# Editing a minibinder against a Sporosarcina thioesterase domain protein

The target is a thioesterase domain-containing protein from a Sporosarcina species.

Target sequence: MGDVCVKTVVSDKVKNINNTLHGGAIVSLMDVAISSTLRSIHPEPVTTVSLTTNFINPAEFGKTVYASASIVDSKSRIRYVNSRVLDEDGKVIADGMGVFSLLKTNNKT

Starting binder sequence: MSVEIELDGEIYTLEEAERKLGFSQGEWVDLLEVLDSFSDDPSEEVVLEVYIRNLEGRTYIFRIVEKNGEIKIKQLN

The predicted pose of the binder on its target:
Amino acid sequence: MGDVCVKTVVSDKVKNINNTLHGGAIVSLMDVAISSTLRSIHPEPVTTVSLTTNFINPAEFGKTVYASASIVDSKSRIRYVNSRVLDEDGKVIADGMGVFSLLKTNNKT
Amino acid sequence: MSVEIELDGEIYTLEEAERKLGFSQGEWVDLLEVLDSFSDDPSEEVVLEVYIRNLEGRTYIFRIVEKNGEIKIKQLN
Repeated sequence: MGDVCVKTVVSDKVKNINNTLHGGAIVSLMDVAISSTLRSIHPEPVTTVSLTTNFINPAEFGKTVYASASIVDSKSRIRYVNSRVLDEDGKVIADGMGVFSLLKTNNKT
Repeated sequence: MSVEIELDGEIYTLEEAERKLGFSQGEWVDLLEVLDSFSDDPSEEVVLEVYIRNLEGRTYIFRIVEKNGEIKIKQLN
């Protein structure tokens, strides 16, 4: 029941005319949640092939957001992964799908 | 940048903690890179709580705090 997730409190220390968490930080949370999920079952390093993100609702300052991920399918060294960012009220902040590759650690030597 | 991991009252390096707790090599470096996305001001405190599963399926809860180039990590469970 416990998937890997990352949570943080949206800081109110940075003044922002829109009072929202920066979109880059949201994407970074999703990337880490996906990578951590994959690395919990695969010892190899992973690399992002692609990550498509939809920003659905603003992440309000002062609220906690949670990023989690789940594996949709696997083919060879490729992993297809979904991720979501929710706030503490269950509001969906972002949703995305990524394609990730497990990197070989034992190369032809 | 300095990184300290506190486990049961003792301080470890990233590599030592990864090995001791059964995480894949280098995983913590990748995770900590996310901190740069939260603030451009190094004097600003960044706090993350991470629920992360090791290779043996055990879930750990860590609090990660970054301020002034120092990263302190504490196991909560």

All structures and effects on binding described here are computational predictions, not measurements.

## D36S

D36S, in the binder's second helix, is predicted to improve binding greatly. Asp36 has no steady target contact and Ser36 only grazes target Lys13, but the whole pose shifts. Binder Glu18 and Glu27 gain salt bridges to target Arg39, and binder Trp28 gains a hydrogen bond to target Ser36. Binder Ser24 and Gln25 give up their hydrogen bonds to Arg39, and Ser24 leaves target Pro43. The benefit probably comes from this repositioning, and the edit is carried forward.

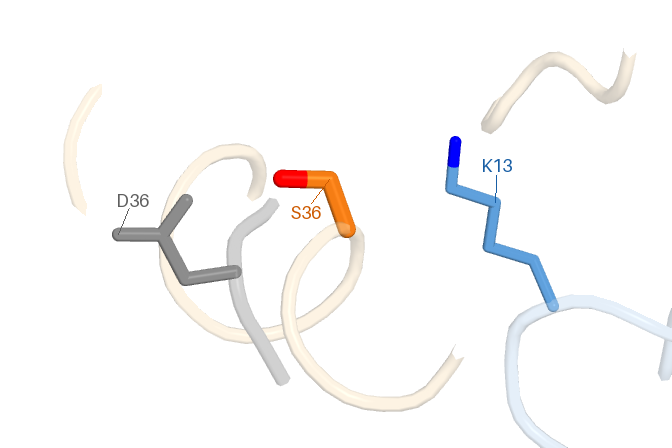
D36S beside target Lys13, with the old side chain gray, the new one orange and target residues blue. Dashes in these pictures mark polar contacts in a single prediction; the text counts only contacts that most of the models share.

## Y51F

Y51F, in the binder's third strand, is computed to be about neutral. Phe51 keeps the backbone pairing with target Cys5 but loses the tyrosine's packing against Cys5 and Lys7, while binder Asp41 loses its backbone hydrogen bond to target Lys13. The hydroxyl appears dispensable, though Tyr51 stays.

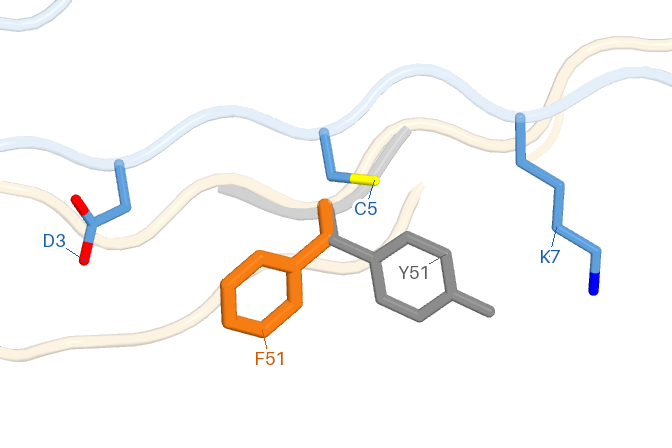
Y51F with target Asp3, Cys5 and Lys7.

## L55A

The loop edit L55A is predicted to impair binding severely. Leu55 rests against target Met1 and Ile41, whereas alanine merely brushes Ser40 and Ile41. Binder Leu48 gains contact with target Thr8, but binder Glu44 and Tyr51 lose packing. A methyl group seems too small to cover this hydrophobic patch, so Leu55 remains.

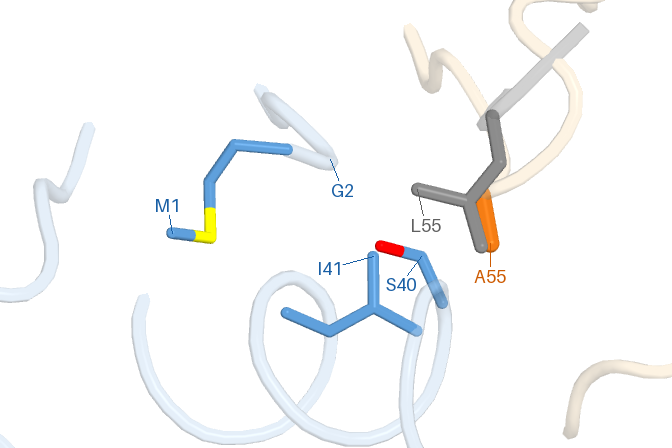
L55A with target Met1, Gly2, Ser40 and Ile41.

## E27W and V34N

Together, the second-helix edits E27W and V34N are computed to be strongly unfavorable and are dropped. In the best design so far, Glu27 forms a salt bridge with target Arg39 and Val34 lightly touches target Ser28. Tryptophan cannot supply that charge, and asparagine suits a helix poorly. The variant cannot be placed reliably on the target, however, so its contacts and each edit's share are unknown.

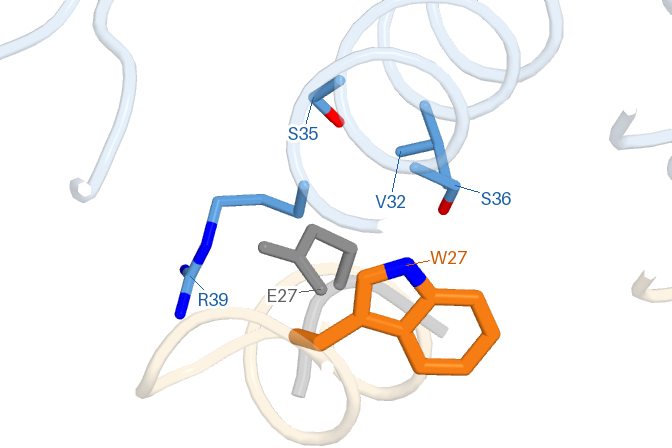
E27W laid onto the earlier design's pose, with target Val32, Ser35, Ser36 and Arg39.

## E49D

Shortening a third-strand side chain with E49D is predicted to impair binding. Both residues pair with the backbone of target Lys7, pack against it and form a salt bridge to it, so the contacts do not explain the result. Aspartate's lower preference for strands may contribute. Glu49 is retained.

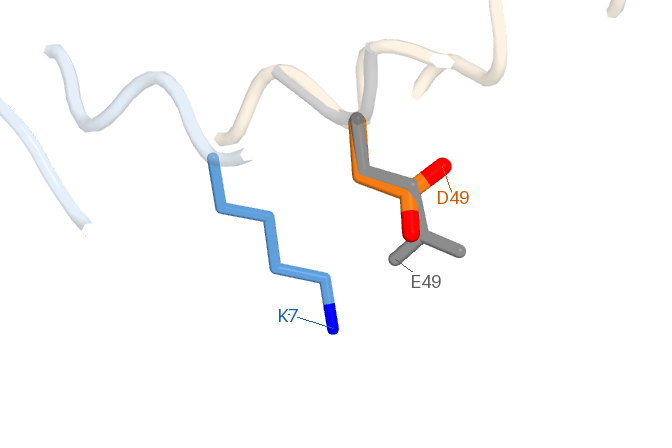
E49D with target Lys7.

## Q25M and I64A

Combining Q25M, in a loop, with I64A, in the fourth strand, is predicted to improve binding. Neither position contacts the target steadily before or after. Elsewhere, binder Glu18 loses its salt bridge to target Arg39, and binder Glu44 its hydrogen bond to the target Lys13 backbone. The contacts leave the gain unexplained, and neither edit can be credited alone. Both join D36S in the best design so far.

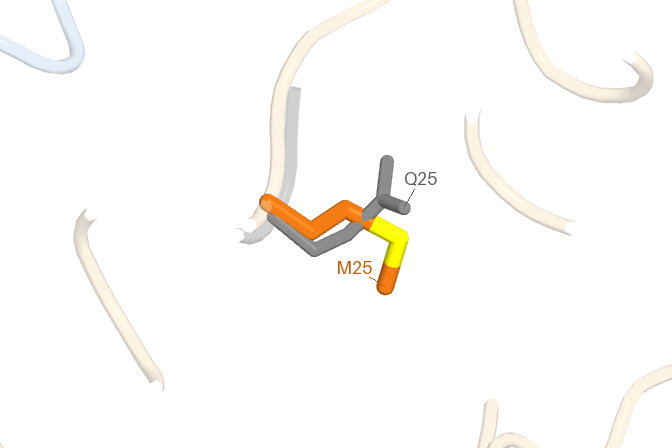
Q25M, with no target residue close enough to be drawn.

## Y51E

Y51E is computed to be unfavorable and is not kept. Glutamate preserves the backbone pairing with target Cys5 but loses the side-chain packing there. Phenylalanine loses that packing without a clear penalty, so the likelier cause is the missing aromatic ring or the new negative charge near target Asp3.

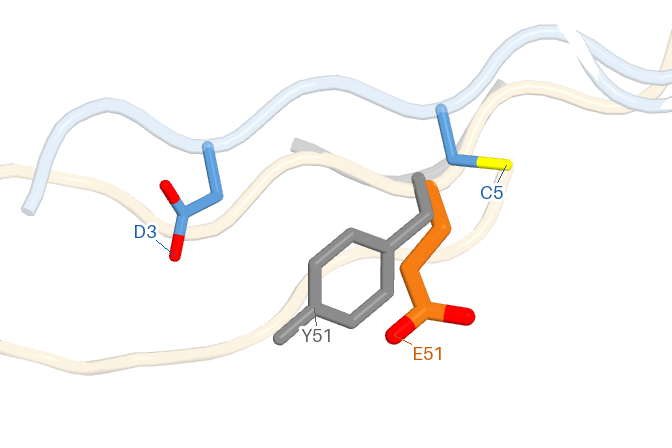
Y51E with target Asp3 and Cys5.

## S24E and L55I

The loop edits S24E and L55I are jointly predicted to impair binding. Glu24 still lies against target Arg39 and adds a salt bridge to it, and binder Glu66 gains one to target Lys13. Ile55 packs against target Ile41 instead of Met1. The new charge pairs may fail to offset that altered fit, although either edit could be responsible. Neither is kept.

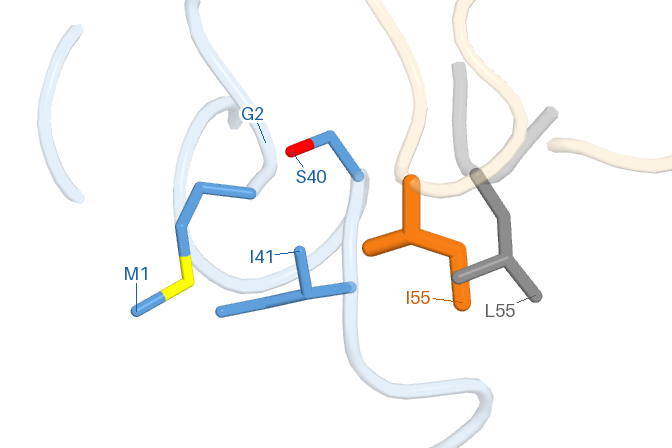
L55I with target Met1, Gly2, Ser40 and Ile41.

## S24M and E27N

S24M with E27N is computed to be strongly unfavorable and is discarded. Met24 touches target Arg39 as serine does. Asn27 forms hydrogen bonds to target Ser35 and Ser36, replacing glutamate's packing on Ser35 and its salt bridge to Arg39. Losing that charge pair is the more plausible cause, though the edits are not separated.

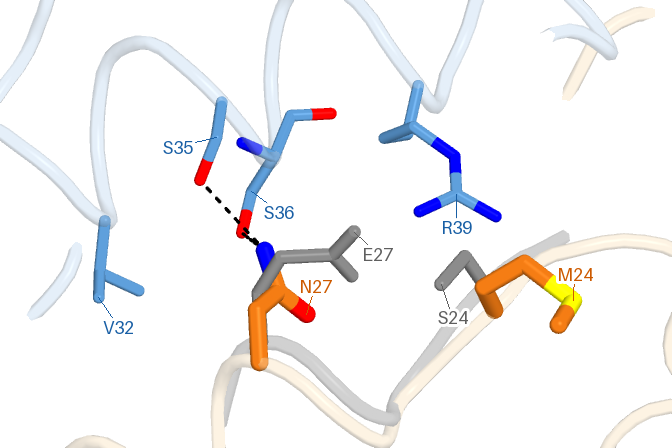
E27N and S24M with target Val32, Ser35, Ser36 and Arg39.

## E27R and L31W

In the second helix, E27R and L31W together are predicted to impair binding severely. Arg27 trades the salt bridge to target Arg39 for one to target Asp31, and forms hydrogen bonds to target Thr48 and the target Val46 backbone. Trp31 keeps leucine's contacts with target Ser28, Leu29 and Val32, and also reaches Thr8 and the Ala25 backbone. Binder Asp41 loses its bond to target Lys13, while binder Glu66 pairs with that lysine.

Added contacts need not mean a better fit: a positive charge near Arg39 or a crowding indole could outweigh them. Both edits are dropped.

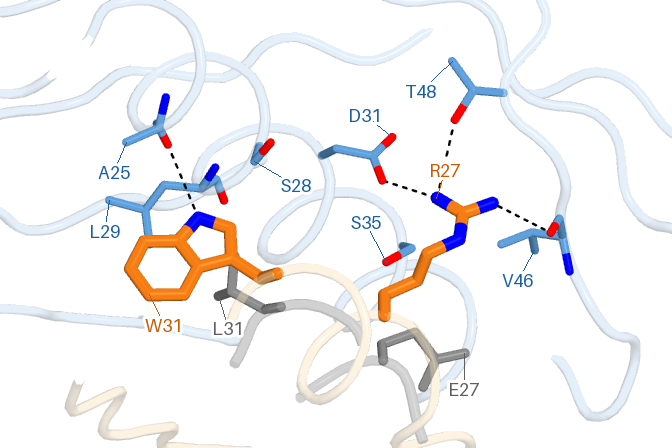
L31W and E27R with target Ala25, Ser28, Leu29, Asp31, Ser35, Val46 and Thr48.

## L35V

L35V, further along the same helix, is computed to be unfavorable. Leucine spans target Val14 and Ala25, but the shorter valine reaches only Val14. Binder Phe38 also loses target Gly24, and binder Asp41 its bond to target Lys13, though binder Glu66 gains a salt bridge there. Leucine's reach and helix preference probably suit this nonpolar spot, and it stays.

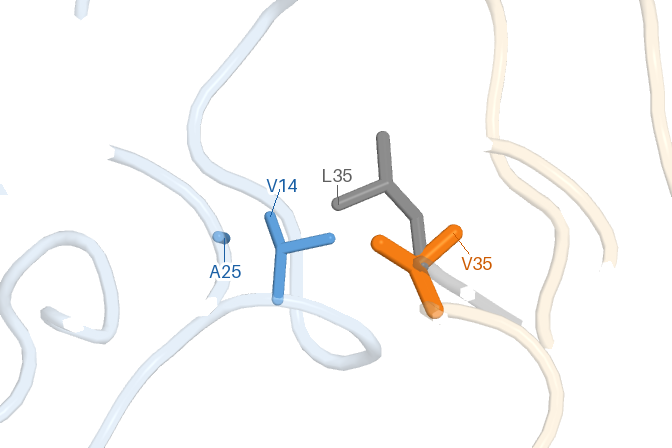
L35V with target Val14 and Ala25.

## E45I and R53N

Pairing E45I, in a loop, with R53N, in the third strand, is predicted to impair binding. Position 45 only skims target Ser11 and Lys13 either way. Asn53 keeps the backbone pairing with target Asp3 but loses arginine's salt bridge to it. That loss is the likelier cost, even as binder Tyr51 gains packing on target Lys7. The pair is set aside.

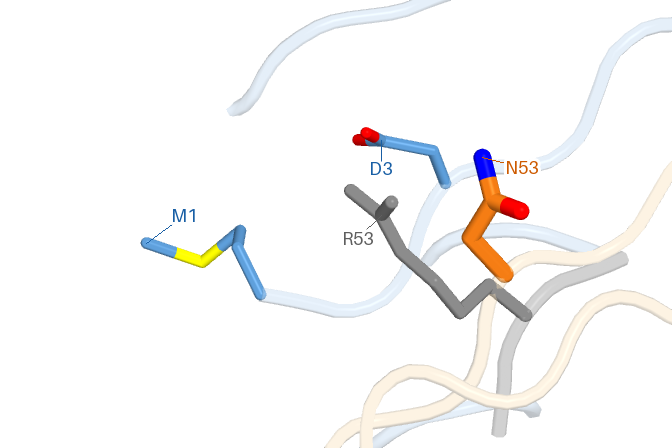
R53N with target Met1 and Asp3.

## E44D

The loop edit E44D is predicted to leave binding essentially unchanged. Either acid lies against target Lys13 and near the like-charged target Asp12, which may explain why length matters little. Glu44 stays.

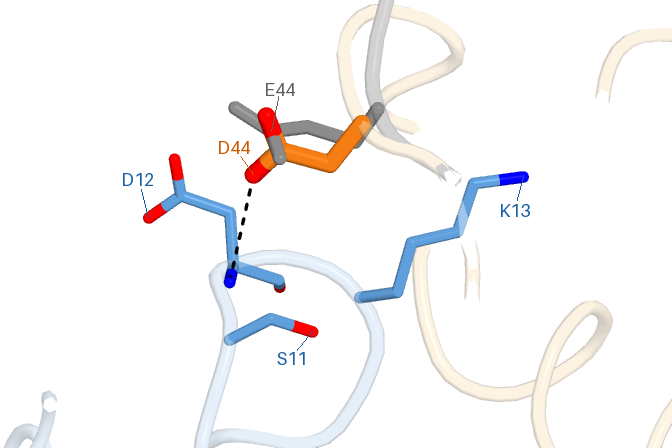
E44D with target Ser11, Asp12 and Lys13.

## F38T and L55W

F38T, in the second helix, combined with L55W is computed to be strongly unfavorable. In the best design so far, Phe38 covers target Val14, His22, Gly24 and Ala25, and Leu55 touches target Met1. Threonine may be too small and tryptophan too bulky, but the variant has no reliable pose to show either. Neither edit is adopted.

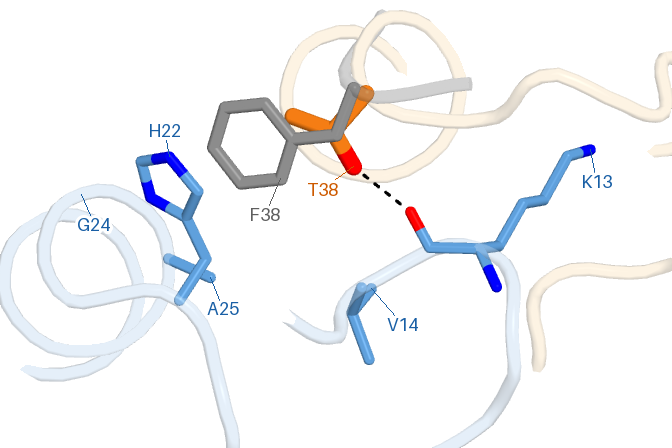
F38T with target Lys13, Val14, His22, Gly24 and Ala25.

## F38D

On its own, F38D is predicted to impair binding severely. The ring's packing against target Val14, His22, Gly24 and Ala25 gives way to glancing contact with Lys13 and His22, and binder Asp41 loses its bond to Lys13. A small, charged side chain appears ill suited to this largely nonpolar surface, so Phe38 remains.

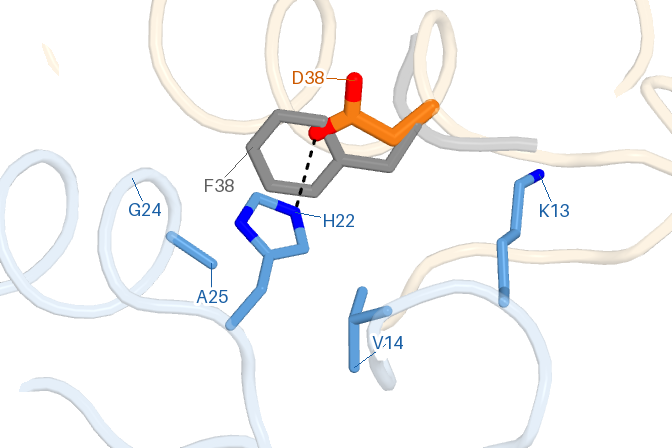
F38D with target Lys13, Val14, His22, Gly24 and Ala25.

## Y51V and R53H

The strand edits Y51V and R53H are together computed to be unfavorable and are not kept. Val51 retains only the backbone pairing with target Cys5. His53 pairs with the backbones of target Gly2 and Asp3 and packs against Asp3, but lacks the salt bridge. Binder Leu55 moves from target Met1 to Gly2. Losing the ring, the charge or both would fit the earlier variants.

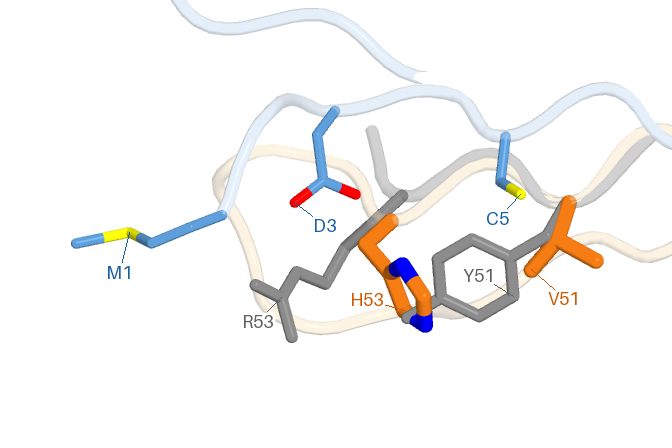
R53H and Y51V with target Met1, Asp3 and Cys5.

## L31V

L31V is predicted to impair binding. Valine still touches target Ser28 and Val32 but no longer reaches Leu29, and a new hydrogen bond from binder Ser24 to target Arg39 apparently does not compensate. As at position 35, leucine seems to fill the space between the helices better, and it is retained.

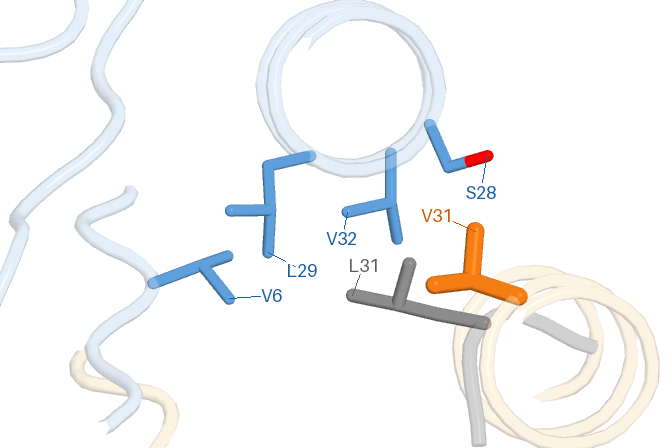
L31V with target Val6, Ser28, Leu29 and Val32.

## The resulting design

The best design overall carries Q25M, D36S and I64A. It has a confidently modelled interface and is predicted to bind much better than the starting design.

Final binder sequence: MSVEIELDGEIYTLEEAERKLGFSMGEWVDLLEVLSSFSDDPSEEVVLEVYIRNLEGRTYIFRAVEKNGEIKIKQLN

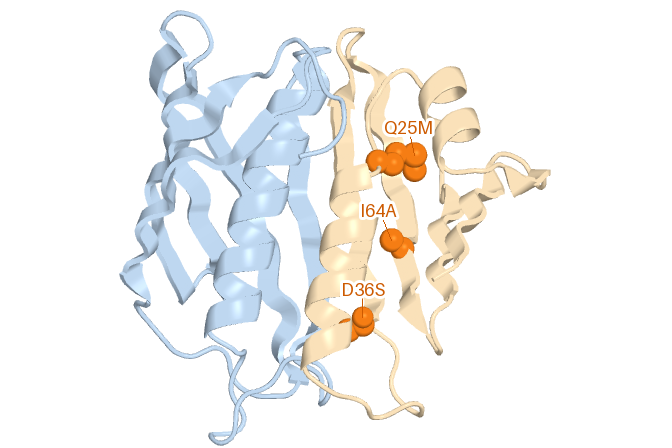
The final complex, with the target pale blue, the binder pale orange and side chains that differ from the start as orange spheres.

## What the predictions favor for this target

The predictions favor a binder helix that presents sizeable nonpolar side chains: Leu31 against target Ser28, Leu29 and Val32, Leu35 against Val14 and Ala25, and Phe38 against Val14, His22, Gly24 and Ala25. Binder Glu27 appears useful opposite target Arg39, although it is never edited alone. Serine is favored over aspartate at binder position 36, probably through its effect on the pose.

Alongside the helix, a binder strand pairs with the target's backbone. It does best with Glu49 facing target Lys7, an aromatic residue at 51 by Cys5, and probably Arg53 facing Asp3, followed by Leu55 near Met1. Binder position 44 accepts either acid.

The changes to avoid are valine at binder position 31 or 35, aspartate at 38 or 49, glutamate at 51 and alanine at 55. Every variant that gives up the negative charge at 27 or the positive charge at 53 is also computed to be unfavorable, even when it gains other contacts.